# Design review: a nanobody against RsfS

The target is the bacterial ribosomal silencing factor RsfS.

Target sequence: MGRPVYNPGRNLPGSARPQRTTARGVGELEPVAYARKAVAVASDKQASDILLLDIRKVGTFADFFVIMTAETQRHMESLSHDLVDVLTTSGASLHHQEGTAAGGWLLLDFGDVIVHLFAPGAREYYQLEGRWSKAKQVVRIQ

Starting nanobody, numbered sequentially along the chain: EVQLVESGGGVVQPGGSLRLSCVASRIPVSRIPLAWYRQTPGNQRDWLATINPDGSLSYADSVKGRFTVSRDNAKNTVYLQMNSLRPEDTALYYCRDMLGLYWGQGTLVTVSS

Predicted complex (target, then binder):
């Protein structure tokens, strides 16, 4: 029993979401560790308003949200590529990606960890963290 | 907690039409980006269309011109109007709240003669 079999097309847009109930193998990080790693990448790459929410007690489909603001489309594109590269190199799988940097909102679904990238206007408009006001804030970086 | 309920699926002949409904509770549909997806057995869920709070729409190329999304805020419902249906449109159809990542239970559409 180990990680999913390597497949070069595994992370293609629209790829089937793997069943994760028993997929965790030796050497995989815990979900909170992947979430903290996403925060570190975001901070190193100068995203702003970085927020890590623990949603385990208020949600049913994931463990953590990592929310951040990227100032420009190019910044969001670069940040999303770095997030995917670092997390997948650390053993996470990208199950789904939604939205676009051009549209001002991008979602990276790593299963137990969900990363949201917003342009400043979209961050203010959607106020995702307000919908999860009962969630525990694990990290907040201005 | 947000709940989404899809309905309106059924059996239809090729070339026919169906209208699917996604009723939301606990949050106005006007305040969230909602998307329609579909899935066939053994395959990934495919994105079809999104309606944003400001009313802007986007469609996957595979359904552009045949499928139309609309919203009725008074009924807190988003619709997927499907026209010119083809056998390859046979799937389980889901609506999804793209911020909270909630899925509905799905409604089955079968296109066959």
């Amino acid at each position: 029993m180990g990680r999913p079999v390597y497949n070069p097309g595994r992370n293609l847009p629209g790829s089937a979401r793997p069943q994760r109930t028993t997929a965790r193998g030796v050497g995989e990080l815990e979900p909170v560790a992947y979430a903290r790693k996403a925060v570190a990448v975001a901070s190193d790459k100068q995203a702003s308003d970085i927020l890590l929410l623990d949603i385990r007690k208020v949600g049913t489909f994931a463990d953590f949200f990592v929310i951040m603001t990227a100032e420009t489309q190019r910044h969001m594109e670069s940040l999303s590529h770095d997030l995917v590269d670092v997390l997948t190199t650390s053993g996470a799988s990208l199950h789904h990606q939604e939205g676009t940097a051009a549209g001002g909102w991008l979602l990276l679904d790593f299963g137990d960890v969900i990363v949201h990238l917003f342009a400043p206007g979209a961050r203010e408009y959607y106020q995702l963290e307000g919908r999860w006001s009962k969630a525990k804030q694990v990290v907040r970086i201005q | 907690e947000v709940q989404l309920v899809e309905s309106g699926g059924g059996v239809v002949q090729p070339g026919g039409s169906l209208r699917l409904s996604c009723v939301a509770s606990r949050i106005p549909v006007s305040r969230i980006p909602l998307a329609w997806y579909r899935q066939t057995p053994g395959n990934q869920r495919d994105w079809l269309a999104t309606i944003n709070p400001d009313g802007s729409l986007s469609y996957a190329d595979s359904v552009k011109g045949r499928f139309t999304v609309s919203r009725d805020n008074a009924k807190n419902t988003v619709y997927l109007q499907m026209n010119s249906l083809r056998p390859e449109d046979t799937a389980l159809y889901y609506c999804r709240d793209m911020l909270g990542l909630y899925w509905g239970q799905g409604t089955l559409v079968t296109v066959s003669s």

All structures and binding outcomes here are computed predictions, with no experimental measurements behind them.

## 1. Y102F

Y102, in the binder's CDR3, packs against target W132, and Y102F removes its hydroxyl. It seems that this mutation, when placed in the parent, is inconsequential for predicted binding. The variant has no reliable pose, so its contacts are uncertain, but the tie suggests that the hydroxyl adds little. The starting design remains the parent.

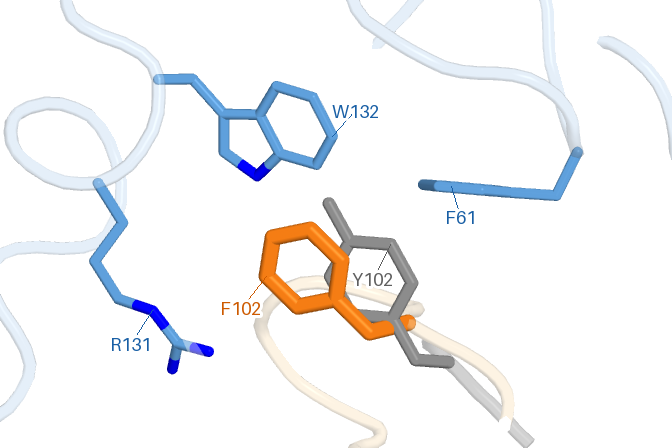
Y102F beside target F61, R131 and W132, with the old side chain in gray, the new one in orange and target residues in blue. Each close-up shows one of several predicted models, with close polar atoms joined by dashes; the text counts only contacts that most of the models share.

## 2. G100L

G100L adds a hydrophobic side chain to a CDR3 glycine that only grazes target F61, F65, R131 and W132. Predicted binding after the mutation is on par with that of the parent. The pose shifts, and the leucine packs against target L128, R131 and W132. There appears to be room for it, but the added packing brings no net gain, and the mutation is not kept.

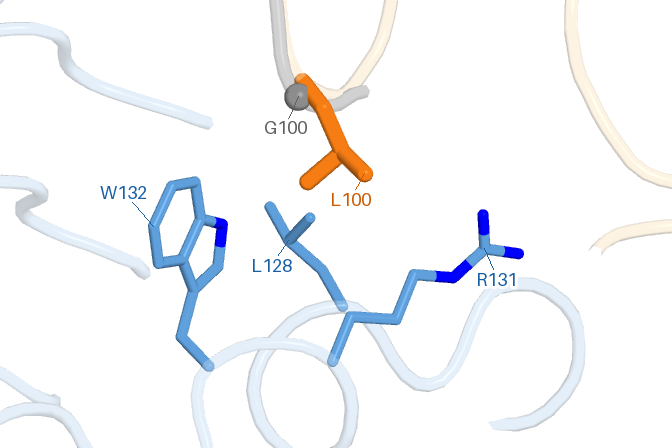
G100L with target L128, R131 and W132.

## 3. R96G

Binder R96, at the base of CDR3, lies close to the like charge of target R17. As for R96G, which removes the side chain, the binder is predicted to end up binding worse. No dependable pose emerges. Any relief from repulsion is apparently outweighed by the loss of the arginine or by glycine's added flexibility. R96 stays.

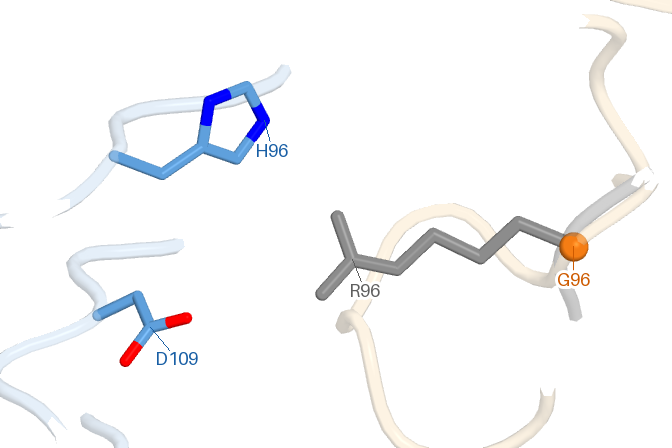
R96G, laid onto the parent's pose, with target H96 and D109.

## 4. R96E and G100Y

R96E reverses the binder's charge near target R17, while G100Y puts an aromatic ring on the glycine that brushes target F61, F65, R131 and W132. Predicted binding strength for this variant seems lower than for the parent. Its pose is uncertain, and the mutations cannot be separated, although both variants lacking R96 have now lost ground. Neither mutation is kept.

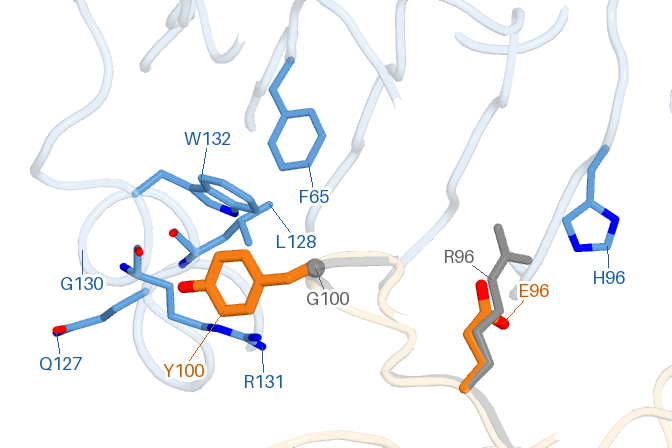
R96E and G100Y, laid onto the parent's pose, with target residues including F65, H96, L128, R131 and W132.

## 5. L101G

L101, in the binder's CDR3, packs against target F61, L107 and I114, and L101G removes that side chain. According to the prediction, the variant binds the target better than the parent. The pose shifts, and the glycine makes only glancing contact with F61. Losing hydrophobic packing usually carries a cost, so the likely explanation is that a smaller, more flexible residue lets the loop settle more favorably. This variant becomes the parent.

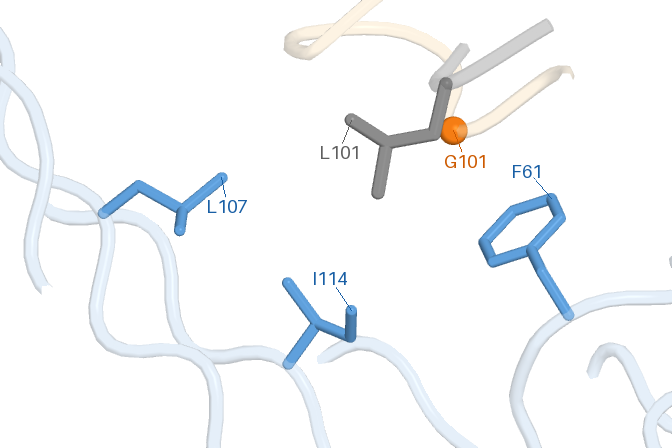
L101G with target F61, L107 and I114.

## 6. R31N

R31N puts a shorter, neutral side chain in place of a CDR1 arginine that lightly touches Y125 and Y126 on a target helix. It seems that the mutation is unfavorable to predicted binding. The asparagine forms a hydrogen bond to Y125 in a shifted pose, but this evidently does not make up for the arginine, which may matter more than its sparse contacts suggest. R31 is retained.

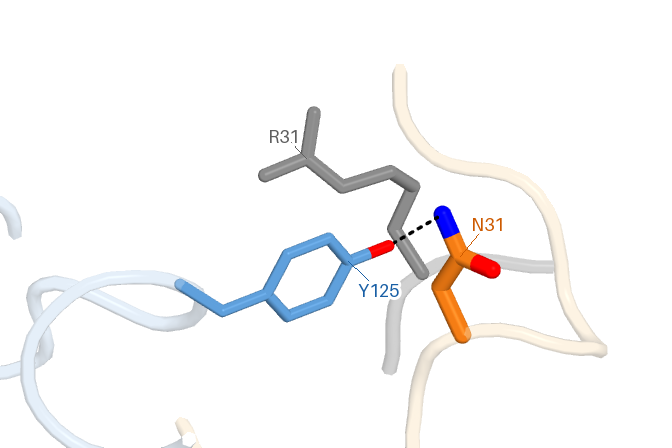
R31N with target Y125.

## 7. P33K

P33, in the binder's CDR1, packs against target W105 and Y126. P33K exchanges its compact ring for a long, charged chain. Predicted binding after this mutation is far worse than that of the parent, and the variant cannot be placed with confidence. Proline both restrains the backbone and offers a small nonpolar surface to the aromatic rings, and lysine probably does neither job well. The parent is unchanged.

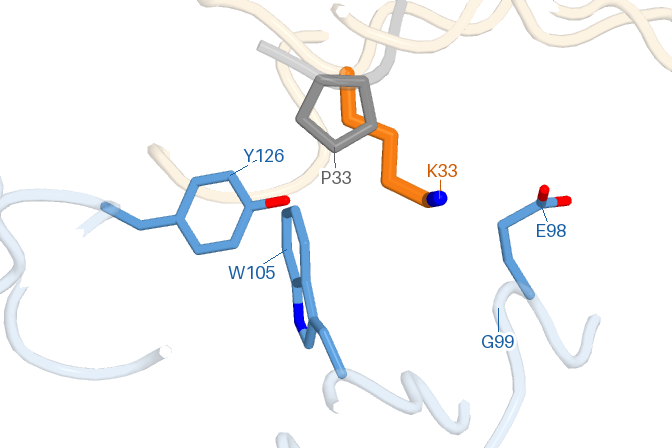
P33K with target E98, G99, W105 and Y126.

## 8. P53F and M98Y

P53F replaces a CDR2 proline that rests on target Y126, and M98Y replaces a CDR3 methionine that packs against target E98 and W105. With both aromatic rings in place, the binder is predicted to end up binding worse.

In the shifted pose, binder F53 still meets Y126. Binder Y98 packs against target E98, W105 and L107, hydrogen-bonds to H96 and makes a backbone hydrogen bond to H116. Elsewhere, binder R96 gains packing on target F61 and binder L99 on target R131, while binder Y102 loses target W132. The extra bulk may displace the binder from a better fit, but neither mutation can be singled out. Both are dropped.

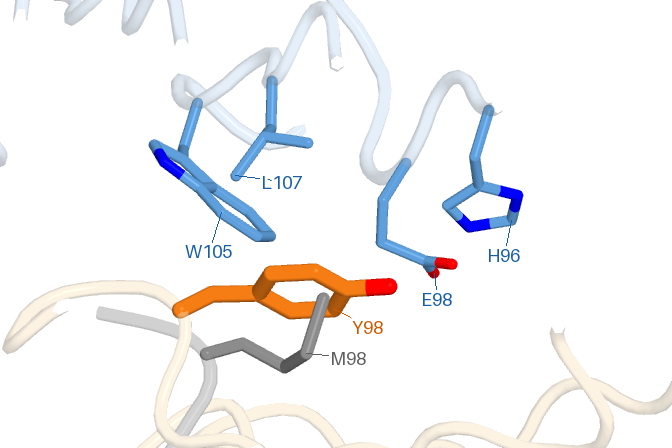
M98Y with target H96, E98, W105 and L107.

## 9. R31K and P33A

Both mutations lie in CDR1. R31K keeps a positive charge at the position that skims target Y125 and Y126, and P33A removes the ring that packs against target W105 and Y126. Predicted binding strength for the variant seems far lower than for the parent, with no trustworthy pose. Losing the proline is a plausible cause, given P33K, but the lysine at 31 could contribute too. The parent stands.

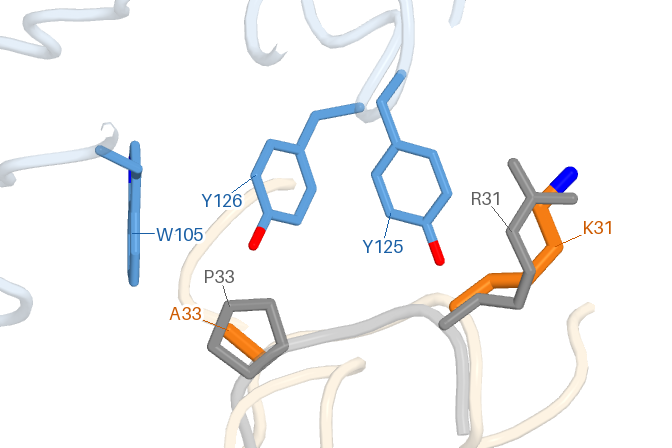
R31K and P33A with target W105, Y125 and Y126.

## 10. G100S

In the current parent, binder G100 lies loosely against target F61, F65, L128, R131 and W132. G100S gives it a small polar side chain. According to the prediction, this variant binds the target better than the parent.

The pose shifts, and the serine hydrogen-bonds to target R131. A polar contact with little added bulk may suit this spot better than leucine's packing did, although leucine was tested before L101G was in place. G100S is carried forward.

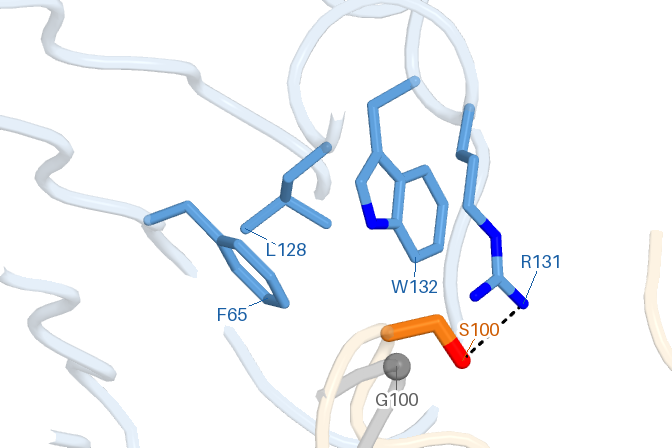
G100S with target F65, L128, R131 and W132.

## 11. D97Y

D97, in the binder's CDR3, forms a salt bridge with target R131. D97Y replaces the carboxylate with a large, neutral ring. It seems that this mutation is highly unfavorable to predicted binding. No reliable pose is found. The salt bridge probably anchors CDR3 to the target's helical edge, and tyrosine cannot reproduce it and may also crowd the site. D97 stays.

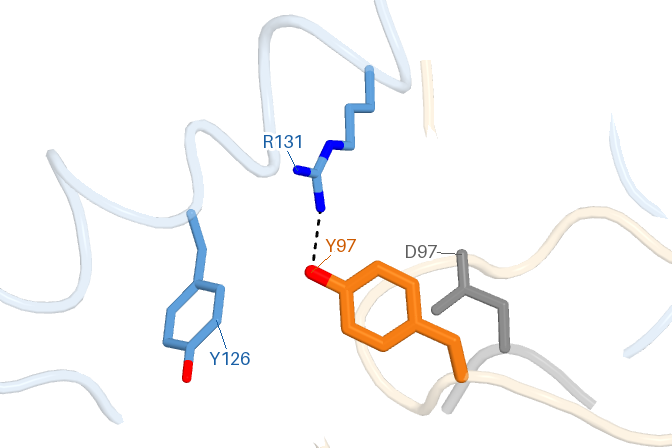
D97Y with target Y126 and R131.

## 12. M98Q

Binder M98 packs against W105, on a target strand, and M98Q substitutes a polar side chain of similar length. Predicted binding after the mutation is far worse than that of the parent, and the pose becomes uncertain. With size nearly unchanged, the likely problem is chemistry: methionine lies readily against a tryptophan ring, whereas an amide is costly to bury without hydrogen-bond partners. The mutation is discarded.

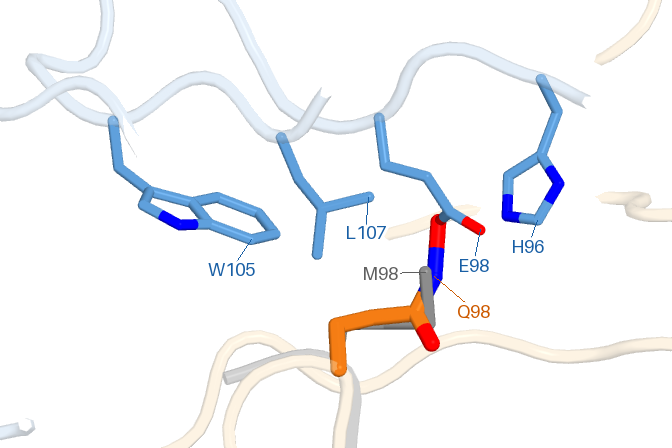
M98Q with target H96, E98, W105 and L107.

## 13. L99V

L99, in the binder's CDR3, packs against target F118, Y126 and L128 and makes a backbone hydrogen bond to H116. As for L99V, which shortens the side chain, the binder is predicted to end up binding better.

Valine keeps the hydrogen bond and the contacts with Y126 and L128, while trading F118 for W105. Binder P33 also gains packing on target Y126. The shorter, beta-branched side chain may let both loops sit closer while favoring an extended backbone beside the target strand. This variant is the new parent.

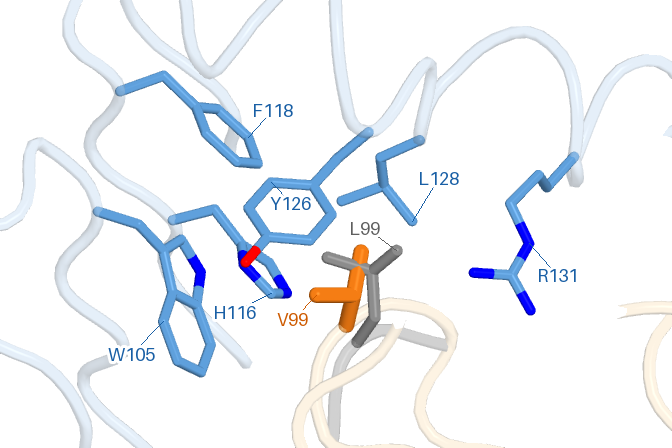
L99V with target W105, H116, F118, Y126, L128 and R131.

## 14. M98Q

M98Q is tested again, now beside V99, in a parent whose methionine packs against target E98 and W105. Predicted binding strength for the variant seems far lower than for the parent. Again there is no dependable pose. The same result in both backgrounds supports the inference that this site needs a nonpolar side chain, and M98 is retained.

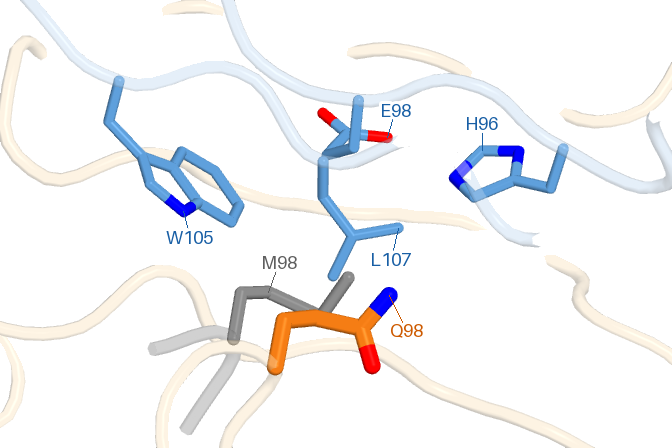
M98Q in the V99 parent, with target H96, E98, W105 and L107.

## 15. L57I and S58T

These mutations introduce beta-branched residues into CDR2, where binder L57 has no consistent target contact and S58 only grazes target E98. According to the prediction, the variant binds the target better than the parent.

I57 likewise makes no lasting contact, and T58 still just brushes E98, so local contacts do not explain the gain. The pose shifts, however, bringing binder P53 against target Y126 and binder Y102 against target F61. The effect may be indirect, through the shape of CDR2, and cannot be assigned to either mutation alone. Both are carried forward.

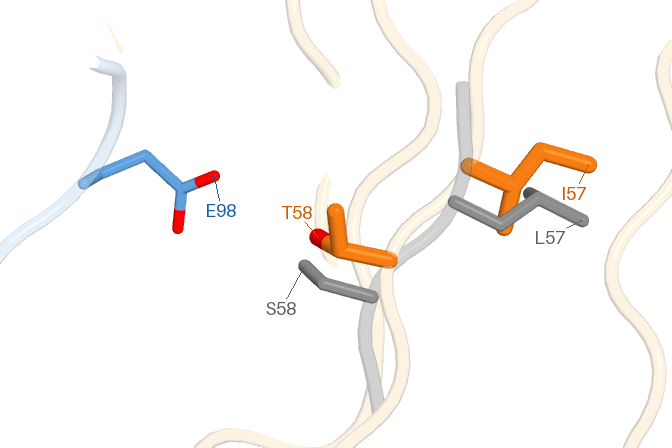
L57I and S58T with target E98.

## 16. P33V

P33V puts a nonpolar residue of similar size in place of the CDR1 proline that packs against target W105 and Y126. It seems that the mutation is strongly unfavorable to predicted binding. Valine touches the same residues in a shifted pose, so the contacts alone do not account for the loss. Together with the lysine and alanine variants, this points to proline's ring shape or backbone restraint. P33 stays.

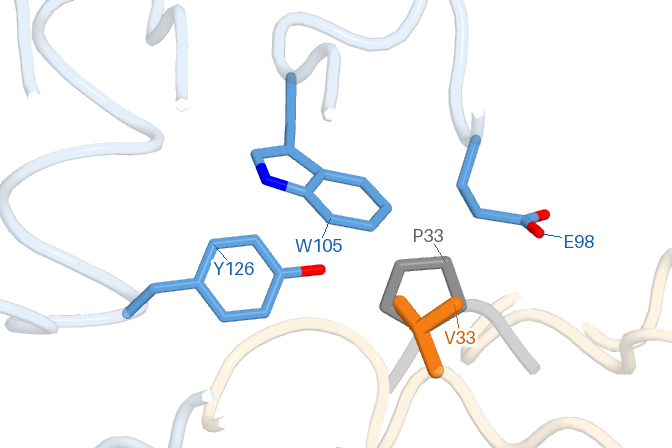
P33V with target E98, W105 and Y126.

## 17. R31L

R31L makes a hydrophobic residue of the CDR1 arginine that lightly contacts target Y125 and Y126. Predicted binding after this mutation is far worse than that of the parent, and no convincing pose remains. Every variant lacking R31 has fared worse, though its contacts do not show why. It may support the CDR1 conformation or contribute longer-range electrostatics. The mutation is not kept.

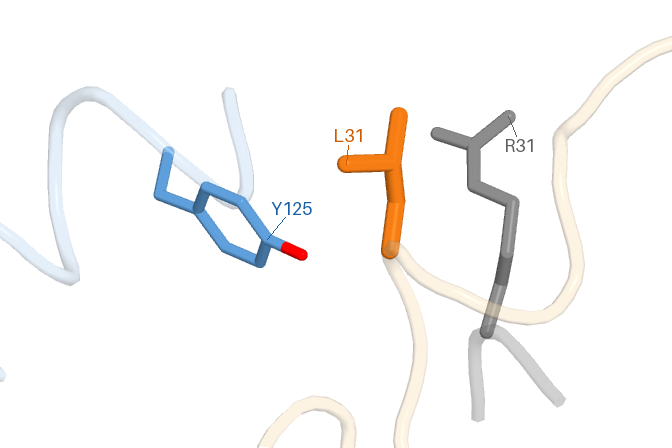
R31L with target Y125.

## The final design

The best design is the trial 15 variant, carrying L57I, S58T, L99V, G100S and L101G. It is predicted to bind far better than the starting nanobody, and its interface is modelled with confidence.

Final sequence: EVQLVESGGGVVQPGGSLRLSCVASRIPVSRIPLAWYRQTPGNQRDWLATINPDGSITYADSVKGRFTVSRDNAKNTVYLQMNSLRPEDTALYYCRDMVSGYWGQGTLVTVSS

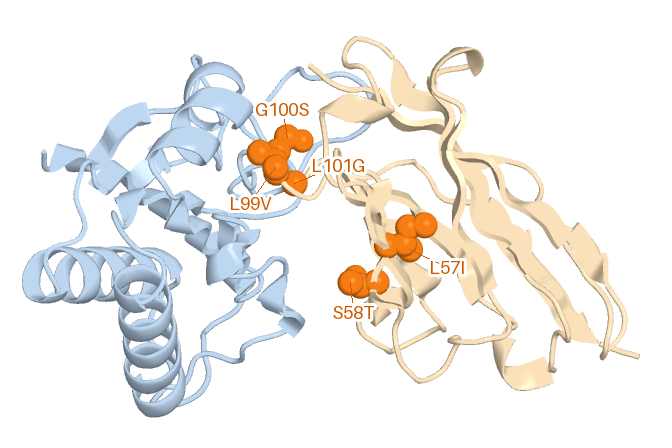
The final complex, with the target in pale blue, the binder in pale orange and the side chains that differ from the start as orange spheres.

## What RsfS wants from a binder

The predictions favor compact nonpolar side chains against target W105, Y126 and L128. Binder P33 and V99 both pack on W105 and Y126, with V99 also reaching L128 and making a backbone hydrogen bond to H116. Binder M98 lies on target E98 and W105, and binder P53 on Y126. Proline is preferred at 33, methionine at 98, and valine over leucine at 99.

Charge pairs flank this core: binder D97 and E1 with target R131, and binder R96 with target D109. Small residues are favored further along CDR3, with glycine at 101 and serine at 100, whose final contact is a backbone hydrogen bond to target W132. Binder Y102 packs on target F61 and W132, and binder W103 on F61.

Along the target's strands, binder Q44 hydrogen-bonds to H95, while W47 and T50 hydrogen-bond to E98, though these positions are untested. I57 and T58 are favored as a pair.

The predictions argue against replacing binder R31, P33, R96 or D97, putting glutamine at 98, or enlarging 53 and 98 together. They also caution against choosing mutations for added contacts alone, since R31N gains a hydrogen bond yet fares worse, while L101G gives up packing and fares better.